# Mutations in a minibinder against an I36 family protein

A phenylalanine on a target helix formed the hub of this site, beside an exposed strand edge and two arginines. The target was a peptidase inhibitor family I36 protein from Actinomycetes, and the binder was an 88-residue minibinder. All structures and effects on binding were computed, and none was measured.

Target sequence: MSWKKRTAGTASVMLLAAGGMMVTAPPAAADGPCPANRVCVYDATSFGGNRIASGSTNSCFFPQDFTFGTIVSYDNNLSVDAKVWHYYADVGVYKVARTLVGGGFSSNIGVPNLGAAYGDLVCMGNARP

Starting binder: MEEFEITEAEFVELWRAQIREAWESSGDIDLDLLARRMRRYYRAFLESRKSGKKVKLSPEDLPLLSRLEKFFESLEKEGGASSNSLFQ

Computed backbone of the complex, before any changes:
């Protein structure tokens, strides 16, 4: 008897249904506020979508290393700024595209493609590219 | 048991798998928690690199690996402020 994969499309649905009544709602932090002592960036407006959070005050990360899209909203509960640097590959320089002010937030930053280009990074505190 | 070994390619694959899982399951990545979870694999990768590279990386994985090293090194330099720089 060969094992039959009768579960192709149905199994996908059943896997979602397995605990998955909750699949339509994020089970965690995307619904909750940005934690204290974190900076949070979101790829949708109004603190929605996917979130990257960091408690570091002197380091950088590249959103593209996490397959993250555009930074569209933010909530910075750190005491330090986080700066989003854009890398201009044609001239090889970094410029600050947006400062995510410590203690600040925006439900819609309004900067197209913020943090989305290869080489773009978010640096907290005094960290630099 | 001694430190397990992990190649550069295996580390990159593990990183990509962790990111994919996080997006598919919760839509949330906390960098401090991720770095803590990945630290022993990063250390094993560093030790493996000292003893010699085992597997070629694809051209697209080399830039990612370089940036991941900067990511972990930056957290190490933050040491006094970041618990992920410790020991483990």
């Amino acid at each position: 008897m060969s094992w039959k994969k009768r579960t192709a499309g149905t199994a996908s649905v059943m896997l979602l249904a397995a605990g998955g009544m909750m699949v339509t709602a994020p089970p965690a932090a995307a619904d909750g506020p940005c934690p204290a002592n974190r900076v949070c960036v979101y790829d949708a407006t109004s603190f929605g979508g996917n979130r990257i959070a960091s408690g570091s005050t002197n380091s950088c990360f590249f959103p593209q290393d996490f397959t993250f899209g555009t930074i569209v909203s933010y909530d910075n509960n750190l005491s330090v700024d986080a700066k989003v640097w854009h890398y201009y590959a044609d001239v090889g320089v970094y410029k600050v595209a947006r400062t995510l002010v410590g203690g600040g937030f925006s439900s819609n930053i309004g900067v197209p493609n913020l943090g989305a280009a290869y080489g773009d990074l978010v640096c907290m505190g005094n960290a630099r590219p | 048991m001694e430190e397990f070994e992990i190649t550069e390619a295996e580390f990159v694959e593990l990183w990509r798998a962790q990111i994919r899982e996080a997006w598919e399951s919760s839509g949330d990545i906390d960098l401090d928690l991720l770095a803590r979870r990945m630290r022993r694999y990063y250390r094993a990768f560093l030790e493996s690199r000292k003893s010699g590279k085992k597997v070629k990386l694809s051209p697209e994985d080399l830039p990612l690996l370089s940036r991941l090293e900067k990511f972990f090194e930056s957290l190490e330099k933050e040491g006094g402020a970041s618990s992920n720089s410790l020991f483990q």

In the starting model, binder Trp15, Ile19, Ile29, Leu31 and Leu34 surrounded that phenylalanine, target Phe66. Binder Gly27, Ile29 and Leu31 paired backbone to backbone with target Arg51 and Ala53, while the third helix reached target Asp65, Tyr118 and the Ser56 to Asn58 loop.

Each variant was made from, and compared with, the best design so far, called the parent sequence. Residues below belong to the binder unless assigned to the target.

## 1. Ile19 and Asp32

Ile19 to Val with Asp32 to Ile was predicted to weaken binding greatly. Ile19 had rested against target Phe66, while Asp32 had formed a salt bridge with target Arg38 and a hydrogen bond to the target Gly55 backbone. The variant could not be placed reliably, and the two effects could not be separated.

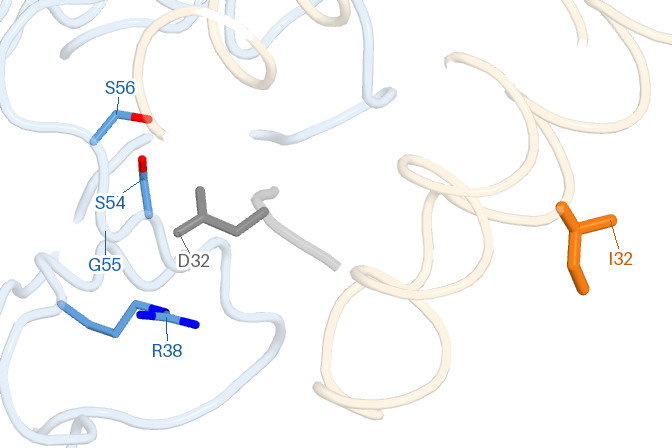
Asp32 to Ile, overlaid on the parent pose near target Arg38 and Gly55, with the old side chain gray, the new one orange and target residues blue. Here and below, any dashes link polar atoms that lie close in one sampled model; the description keeps to bonds found in a majority of the models.

## 2. Ile19 and Pro63

Combining Ile19 to Met and Pro63 to Ile caused a large predicted loss of binding. Met19 touched target Asp65 and Phe66, and Ile63 lay against target Tyr118, which proline had only grazed. However, Trp15 lost its hydrogen bond to the target Asp65 backbone and Leu34 left Phe66. The longer methionine may have disturbed its neighbors.

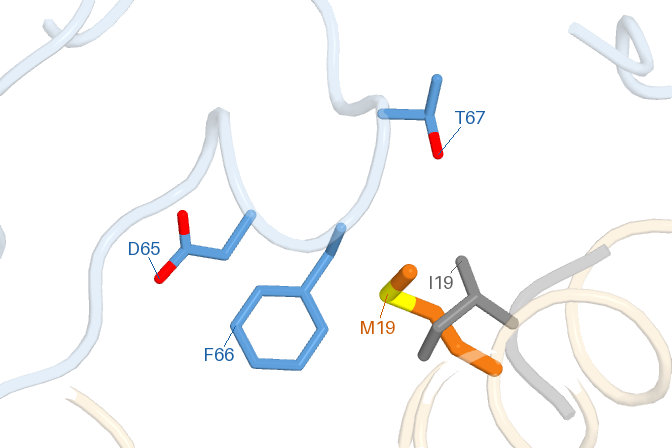
Ile19 to Met beside target Asp65, Phe66 and Thr67.

## 3. Ile29, Asp32 and Ser74

Ile29 to Trp, Asp32 to Gln and Ser74 to Gln were together predicted to weaken binding sharply. No dependable complex emerged. Ile29 had paired with the target strand and touched target Phe66, where an indole may have been too bulky, although neither glutamine could be excluded as a cause.

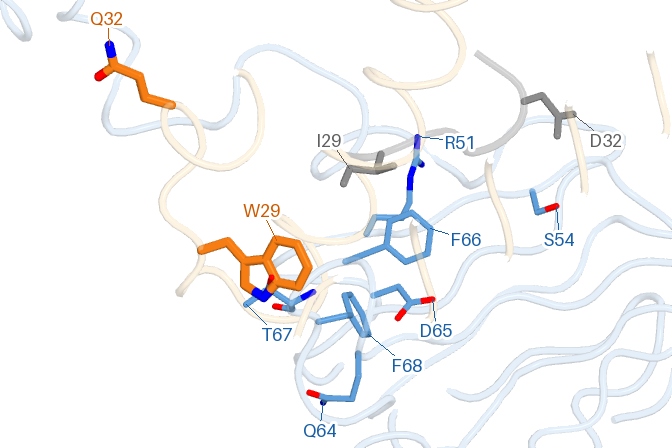
Asp32 to Gln and Ile29 to Trp, overlaid on the parent pose near target Arg51, Ser54 and Phe66.

## 4. Ile19, Ser25 and Asp32

With Ile19 to Val, Ser25 to Lys and Asp32 to Ile, predicted binding fell steeply. Ser25 had made no lasting target contact, and adding lysine there did not rescue the pair from variant 1. The binding mode again remained uncertain.

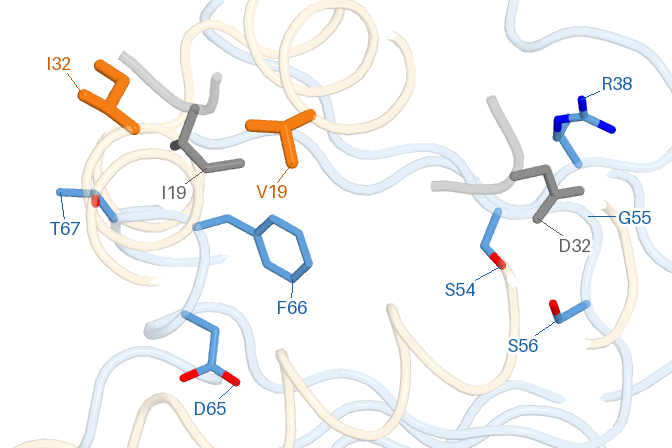
Asp32 to Ile and Ile19 to Val, overlaid on the parent pose near target Arg38, Gly55 and Phe66.

## 5. Ile29 and Leu75

Ile29 to Ala plus Leu75 to Glu was predicted to weaken binding severely. The model gave no trustworthy placement. Alanine removed most of a side chain adjoining target Phe66 and is also a poorer strand former than isoleucine. Leu75 had only brushed target Ser56 and Ser59.

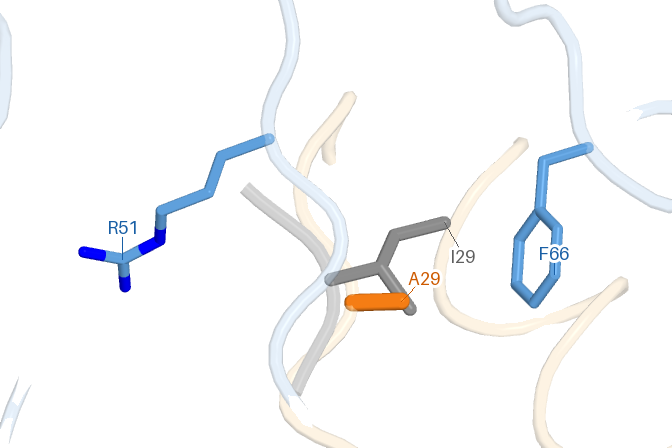
Ile29 to Ala beside target Arg51 and Phe66.

## 6. Asp30 and Leu31

Mutating Asp30 to Ala and Leu31 to Ala greatly weakened predicted binding. Asp30 had paired with target Arg38, and Leu31 had nestled among target Ile52, Ser54, Phe61 and Phe66. The binder adopted a different pose in which neither alanine held a contact, consistent with losing a charge pair and a hydrophobic anchor together.

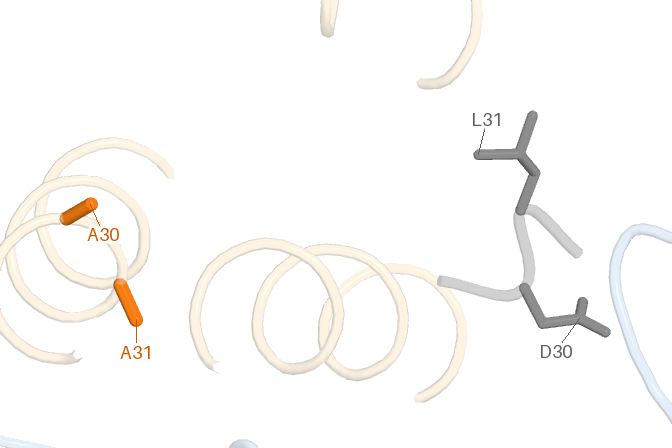
Leu31 to Ala and Asp30 to Ala, with the parent overlaid on the new pose and no target residue near enough to draw.

## 7. Asp32, Arg67 and Phe87

The variant carrying Asp32 to Val, Arg67 to Met and Phe87 to Tyr was predicted to bind far more weakly. Its pose was unresolved. Arg67 had lain against target Phe62, formed a salt bridge with target Asp65 and hydrogen-bonded to target Tyr118. Methionine could supply only the nonpolar part of that role, a plausible contributor to the loss.

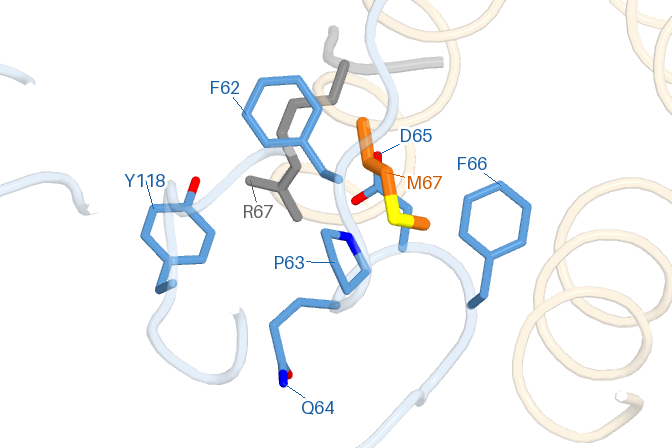
Arg67 to Met, overlaid on the parent pose near target Phe62, Asp65 and Tyr118.

## 8. Trp15 and Leu33

Trp15 to His with Leu33 to Glu was predicted to strengthen binding. Histidine preserved both the hydrogen bond to the target Asp65 backbone and the contact with target Phe66, while position 33 stayed clear of the target. Phe71 now also reached Phe66, perhaps because the smaller ring allowed closer packing, though neither mutation was tested alone. This variant became the parent sequence.

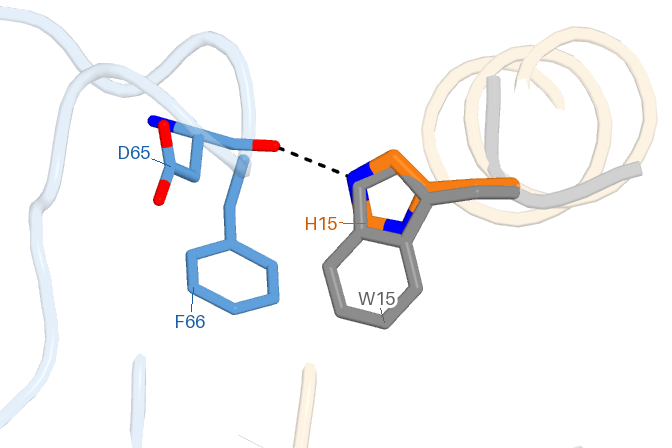
Trp15 to His beside target Asp65 and Phe66.

## 9. Asp32 and Leu75

Asp32 to His and Leu75 to Phe produced a large drop in predicted binding. The complex could not be modelled with confidence. Both mutations put rings near the target loop running from Gly55 to Ser59, but the contacts did not establish a cause.

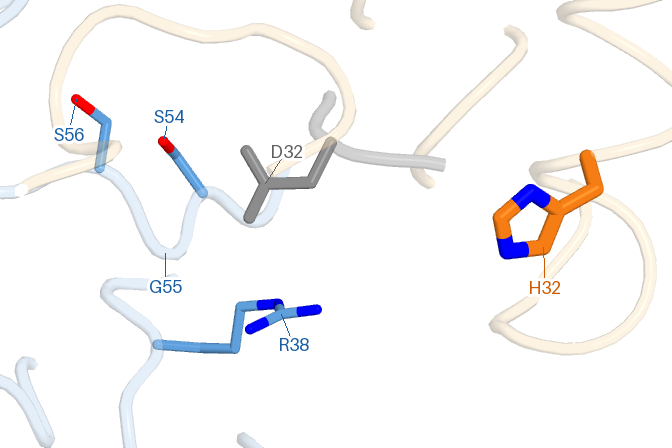
Asp32 to His, overlaid on the parent pose near target Arg38, Ser54 and Gly55.

## 10. Ile29, Leu31 and Glu78

Ile29 to Leu, Leu31 to Val and Glu78 to Asp were predicted to weaken binding substantially. Strand pairing survived and Leu29 touched target Phe66, but Val31 no longer reached target Ile52 or Phe61, and Phe71 left Phe66. Asp78 lost the hydrogen bonds that glutamate had made to target Ser56 and Thr57. Both shortened side chains apparently lacked the necessary reach.

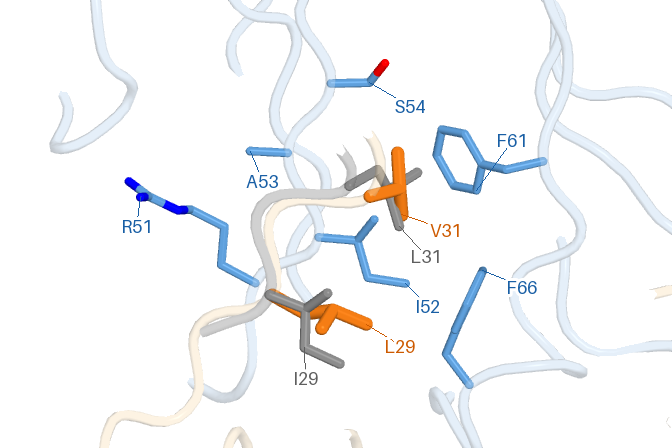
Leu31 to Val and Ile29 to Leu beside target Ile52, Ala53, Phe61 and Phe66.

## 11. Pro63, Leu64 and Leu75

Together, Pro63 to Tyr, Leu64 to Ile and Leu75 to Glu were predicted to weaken binding. The pose shifted. Tyr63 met target Tyr118, but Arg67 lost its hold on that residue, Ile64 lacked leucine's contact with target Asp65, and Glu78 lost its hydrogen bond to target Ser56. The new ring contact may have come at the expense of the third helix's fit.

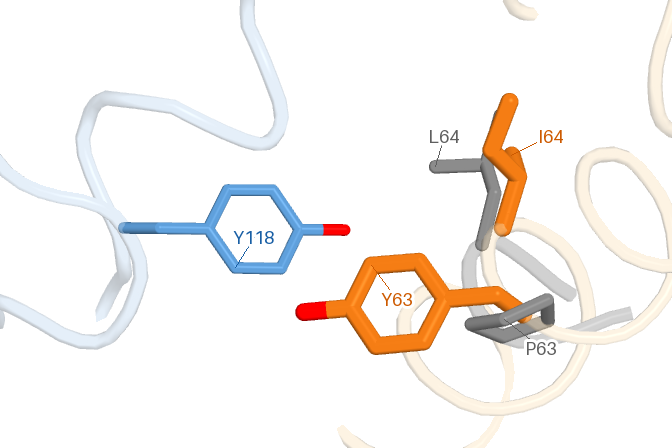
Pro63 to Tyr and Leu64 to Ile near target Tyr118, with the parent overlaid on the new pose.

## 12. Ile19, Leu34 and Leu75

Introducing Ile19 to Phe, Leu34 to Ile and Leu75 to Ile weakened predicted binding drastically. No reliable pose was found. Ile19 and Leu34 had both bordered target Phe66, so the mutations preserved hydrophobicity while probably spoiling the shape of its pocket.

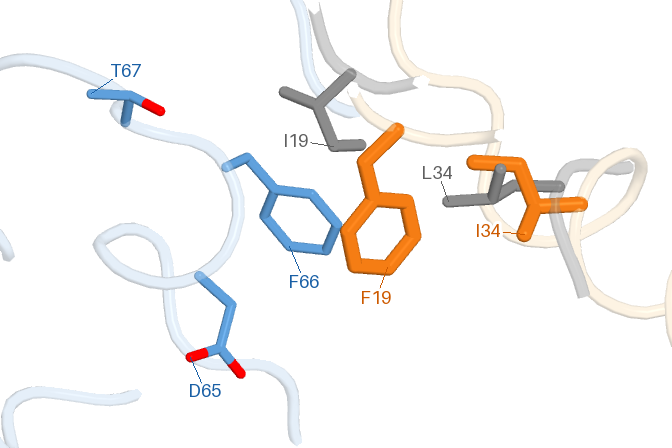
Ile19 to Phe and Leu34 to Ile beside target Asp65, Phe66 and Thr67.

## 13. Ile19, Gly27 and Leu75

Ile19 to Tyr, Gly27 to Leu and Leu75 to Ser were predicted to weaken binding heavily. The binder's position was uncertain. Tyrosine may have crowded target Phe66. Gly27 had hydrogen-bonded to the target Arg51 backbone from a loop, possibly in a conformation that leucine adopts poorly.

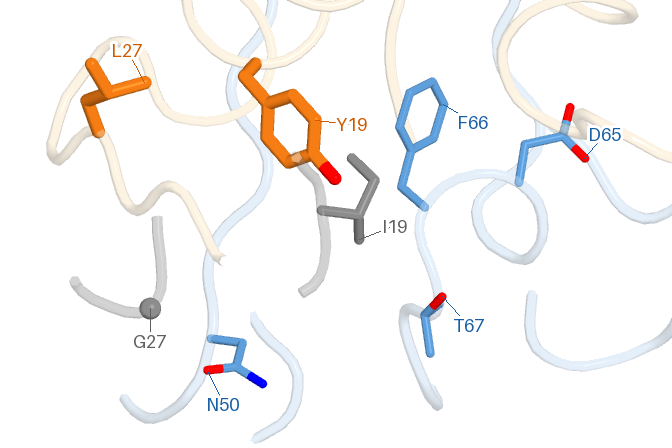
Gly27 to Leu and Ile19 to Tyr, overlaid on the parent pose near target Asn50 and Phe66.

## 14. Asp28 and Pro63

Asp28 to Glu with Pro63 to Ile was predicted to strengthen binding. The longer glutamate kept the salt bridge with target Arg51, added packing against target Ala30 and Arg51, and hydrogen-bonded to the target Asp31 backbone. Ile63 lay against target Tyr118, and the hydrogen bond from Arg67 moved to that tyrosine's backbone. Both mutations were carried forward. The presence of Ile63 here suggested that Met19 had been the likelier liability in variant 2.

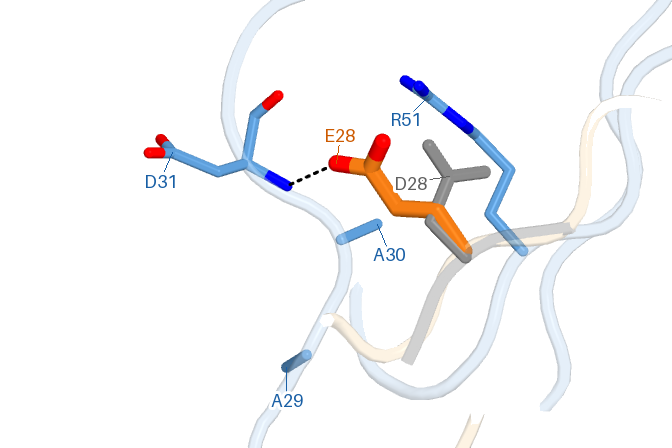
Asp28 to Glu beside target Ala30, Asp31 and Arg51.

## 15. Trp23 and Asp32

Predicted binding was much weaker after Trp23 to Leu and Asp32 to Ser. The variant had no well-defined pose. Trp23 had covered target Asn50, Arg51, Ile52 and Phe68 and hydrogen-bonded to the target backbone at Phe66 and Thr67. Leucine offers neither that broad face nor a side-chain donor, which probably contributed.

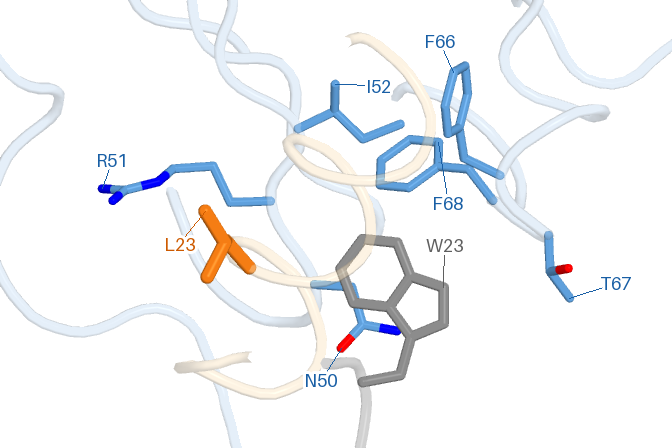
Trp23 to Leu, overlaid on the parent pose near target Arg51, Ile52 and Phe68.

## 16. Ile19, Leu31 and Glu78

Ile19 to Thr, Leu31 to Met and Glu78 to Gln were predicted to weaken binding greatly. Thr19 still touched target Phe66, and Met31 retained leucine's partners. Gln78 kept a hydrogen bond to target Ser56 but lost those to Thr57 and Asn58, and Arg67 lost its bond to the target Tyr118 backbone. A neutral amide may have suited the loop less well, and threonine brought a hydroxyl into a nonpolar cluster.

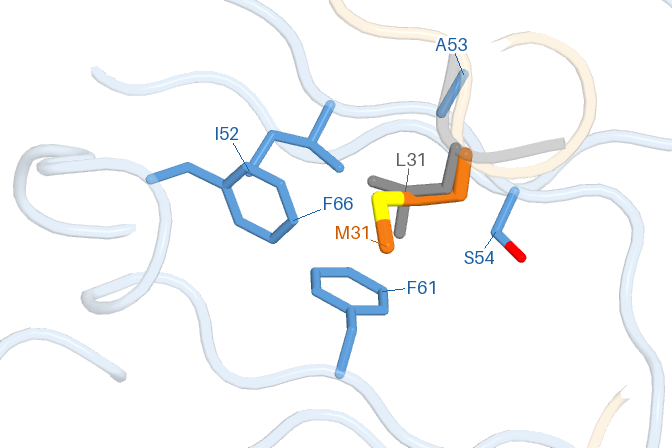
Leu31 to Met among target Ile52, Ser54, Phe61 and Phe66.

## 17. Trp23, Gly27 and Leu75

Trp23 to Phe, Gly27 to Glu and Leu75 to Ala led to a severe predicted weakening of binding. The complex was left unresolved. Phenylalanine kept an aromatic ring but lacked the indole NH that had reached the target backbone, and replacing Gly27 may have strained the loop beside target Arg51.

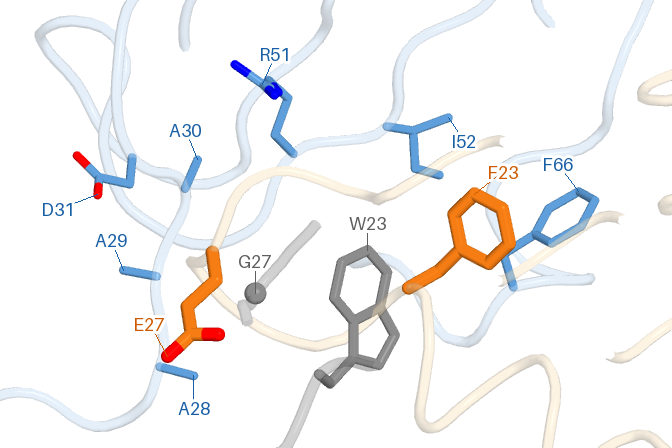
Trp23 to Phe and Gly27 to Glu, overlaid on the parent pose near target Ala30, Arg51 and Ile52.

## 18. Asp32, Glu47 and Lys77

Asp32 to Ile, Glu47 to Arg and Lys77 to Ala were predicted to strengthen binding. Ile32 packed against target Gly55, giving up the hydrogen bond there and the salt bridge with target Arg38, which still paired with Asp30. Leu31 lost contact with target Ser54, and positions 47 and 77 made no persistent target contact, so the gain was not clearly explained. All three mutations entered the parent sequence. Tolerance of Ile32 pointed toward Val19 in variants 1 and 4, although the background had changed.

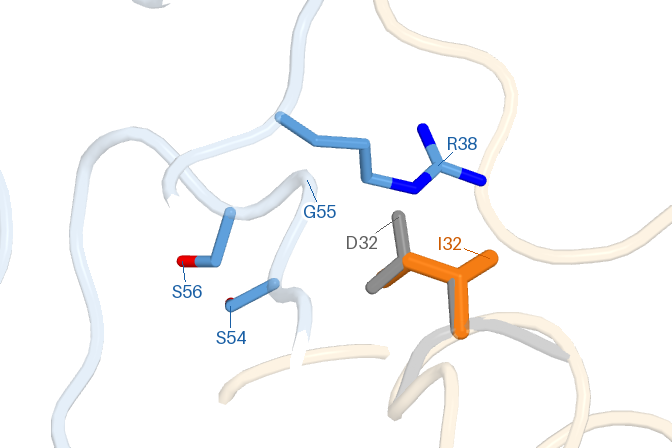
Asp32 to Ile beside target Arg38, Ser54, Gly55 and Ser56.

## 19. Ile19 and Asp30

Ile19 to Val with Asp30 to Ile was predicted to weaken binding sharply. No credible pose remained. Valine shortened a side chain bordering target Phe66, and Ile30 removed the remaining salt bridge to target Arg38. Either could have accounted for the loss.

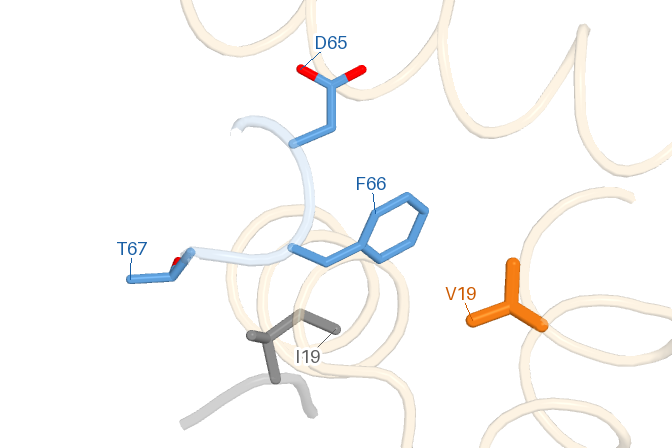
Ile19 to Val, overlaid on the parent pose near target Asp65, Phe66 and Thr67.

## The best design

Variant 18 was the best overall, with a confidently modelled interface and far stronger predicted binding than the starting binder. It carried Trp15 to His, Asp28 to Glu, Asp32 to Ile, Leu33 to Glu, Glu47 to Arg, Pro63 to Ile and Lys77 to Ala.

Final binder: MEEFEITEAEFVELHRAQIREAWESSGEIDLIELARRMRRYYRAFLRSRKSGKKVKLSPEDLILLSRLEKFFESLEAEGGASSNSLFQ

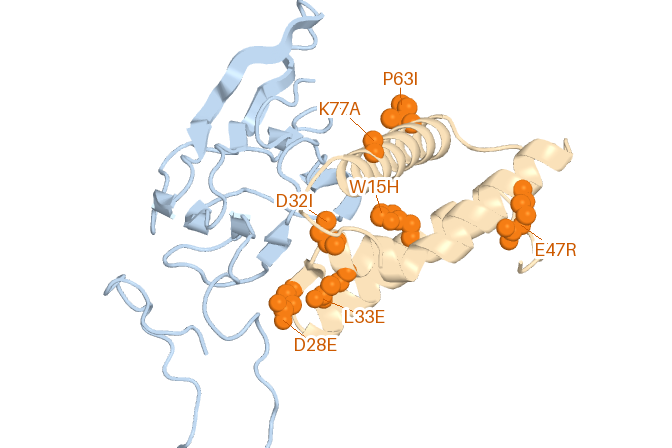
The whole final complex, with the target pale blue, the binder pale orange and side chains that differ from the start as orange spheres.

## What the target wants from a binder

Because mutations were always combined, individual preferences remain inferences. The predictions favored a closely fitted pocket for target Phe66, made of His15, Ile19, Leu31, Leu34 and Phe71, with Trp23 alongside supplying a broad ring and a hydrogen-bond donor. They also favored backbone pairing with target Arg51 and Ala53 through Gly27, Ile29 and Leu31.

Around this core, the favored polar residues were Glu28 for target Arg51, Asp30 for target Arg38, Arg67 for target Asp65 and Tyr118, and Glu78 for the target Ser56 to Asn58 loop. Isoleucine was accommodated at position 32 against target Gly55 and at position 63 against target Tyr118.

The predictions argued against reshaping Ile19, Trp23, Ile29 or Leu31, even conservatively, and against replacing Gly27, removing the charge at Asp30 or Arg67, or shortening or neutralizing Glu78. Every variant that changed Leu75 also fared worse, although its slight contacts did not explain why.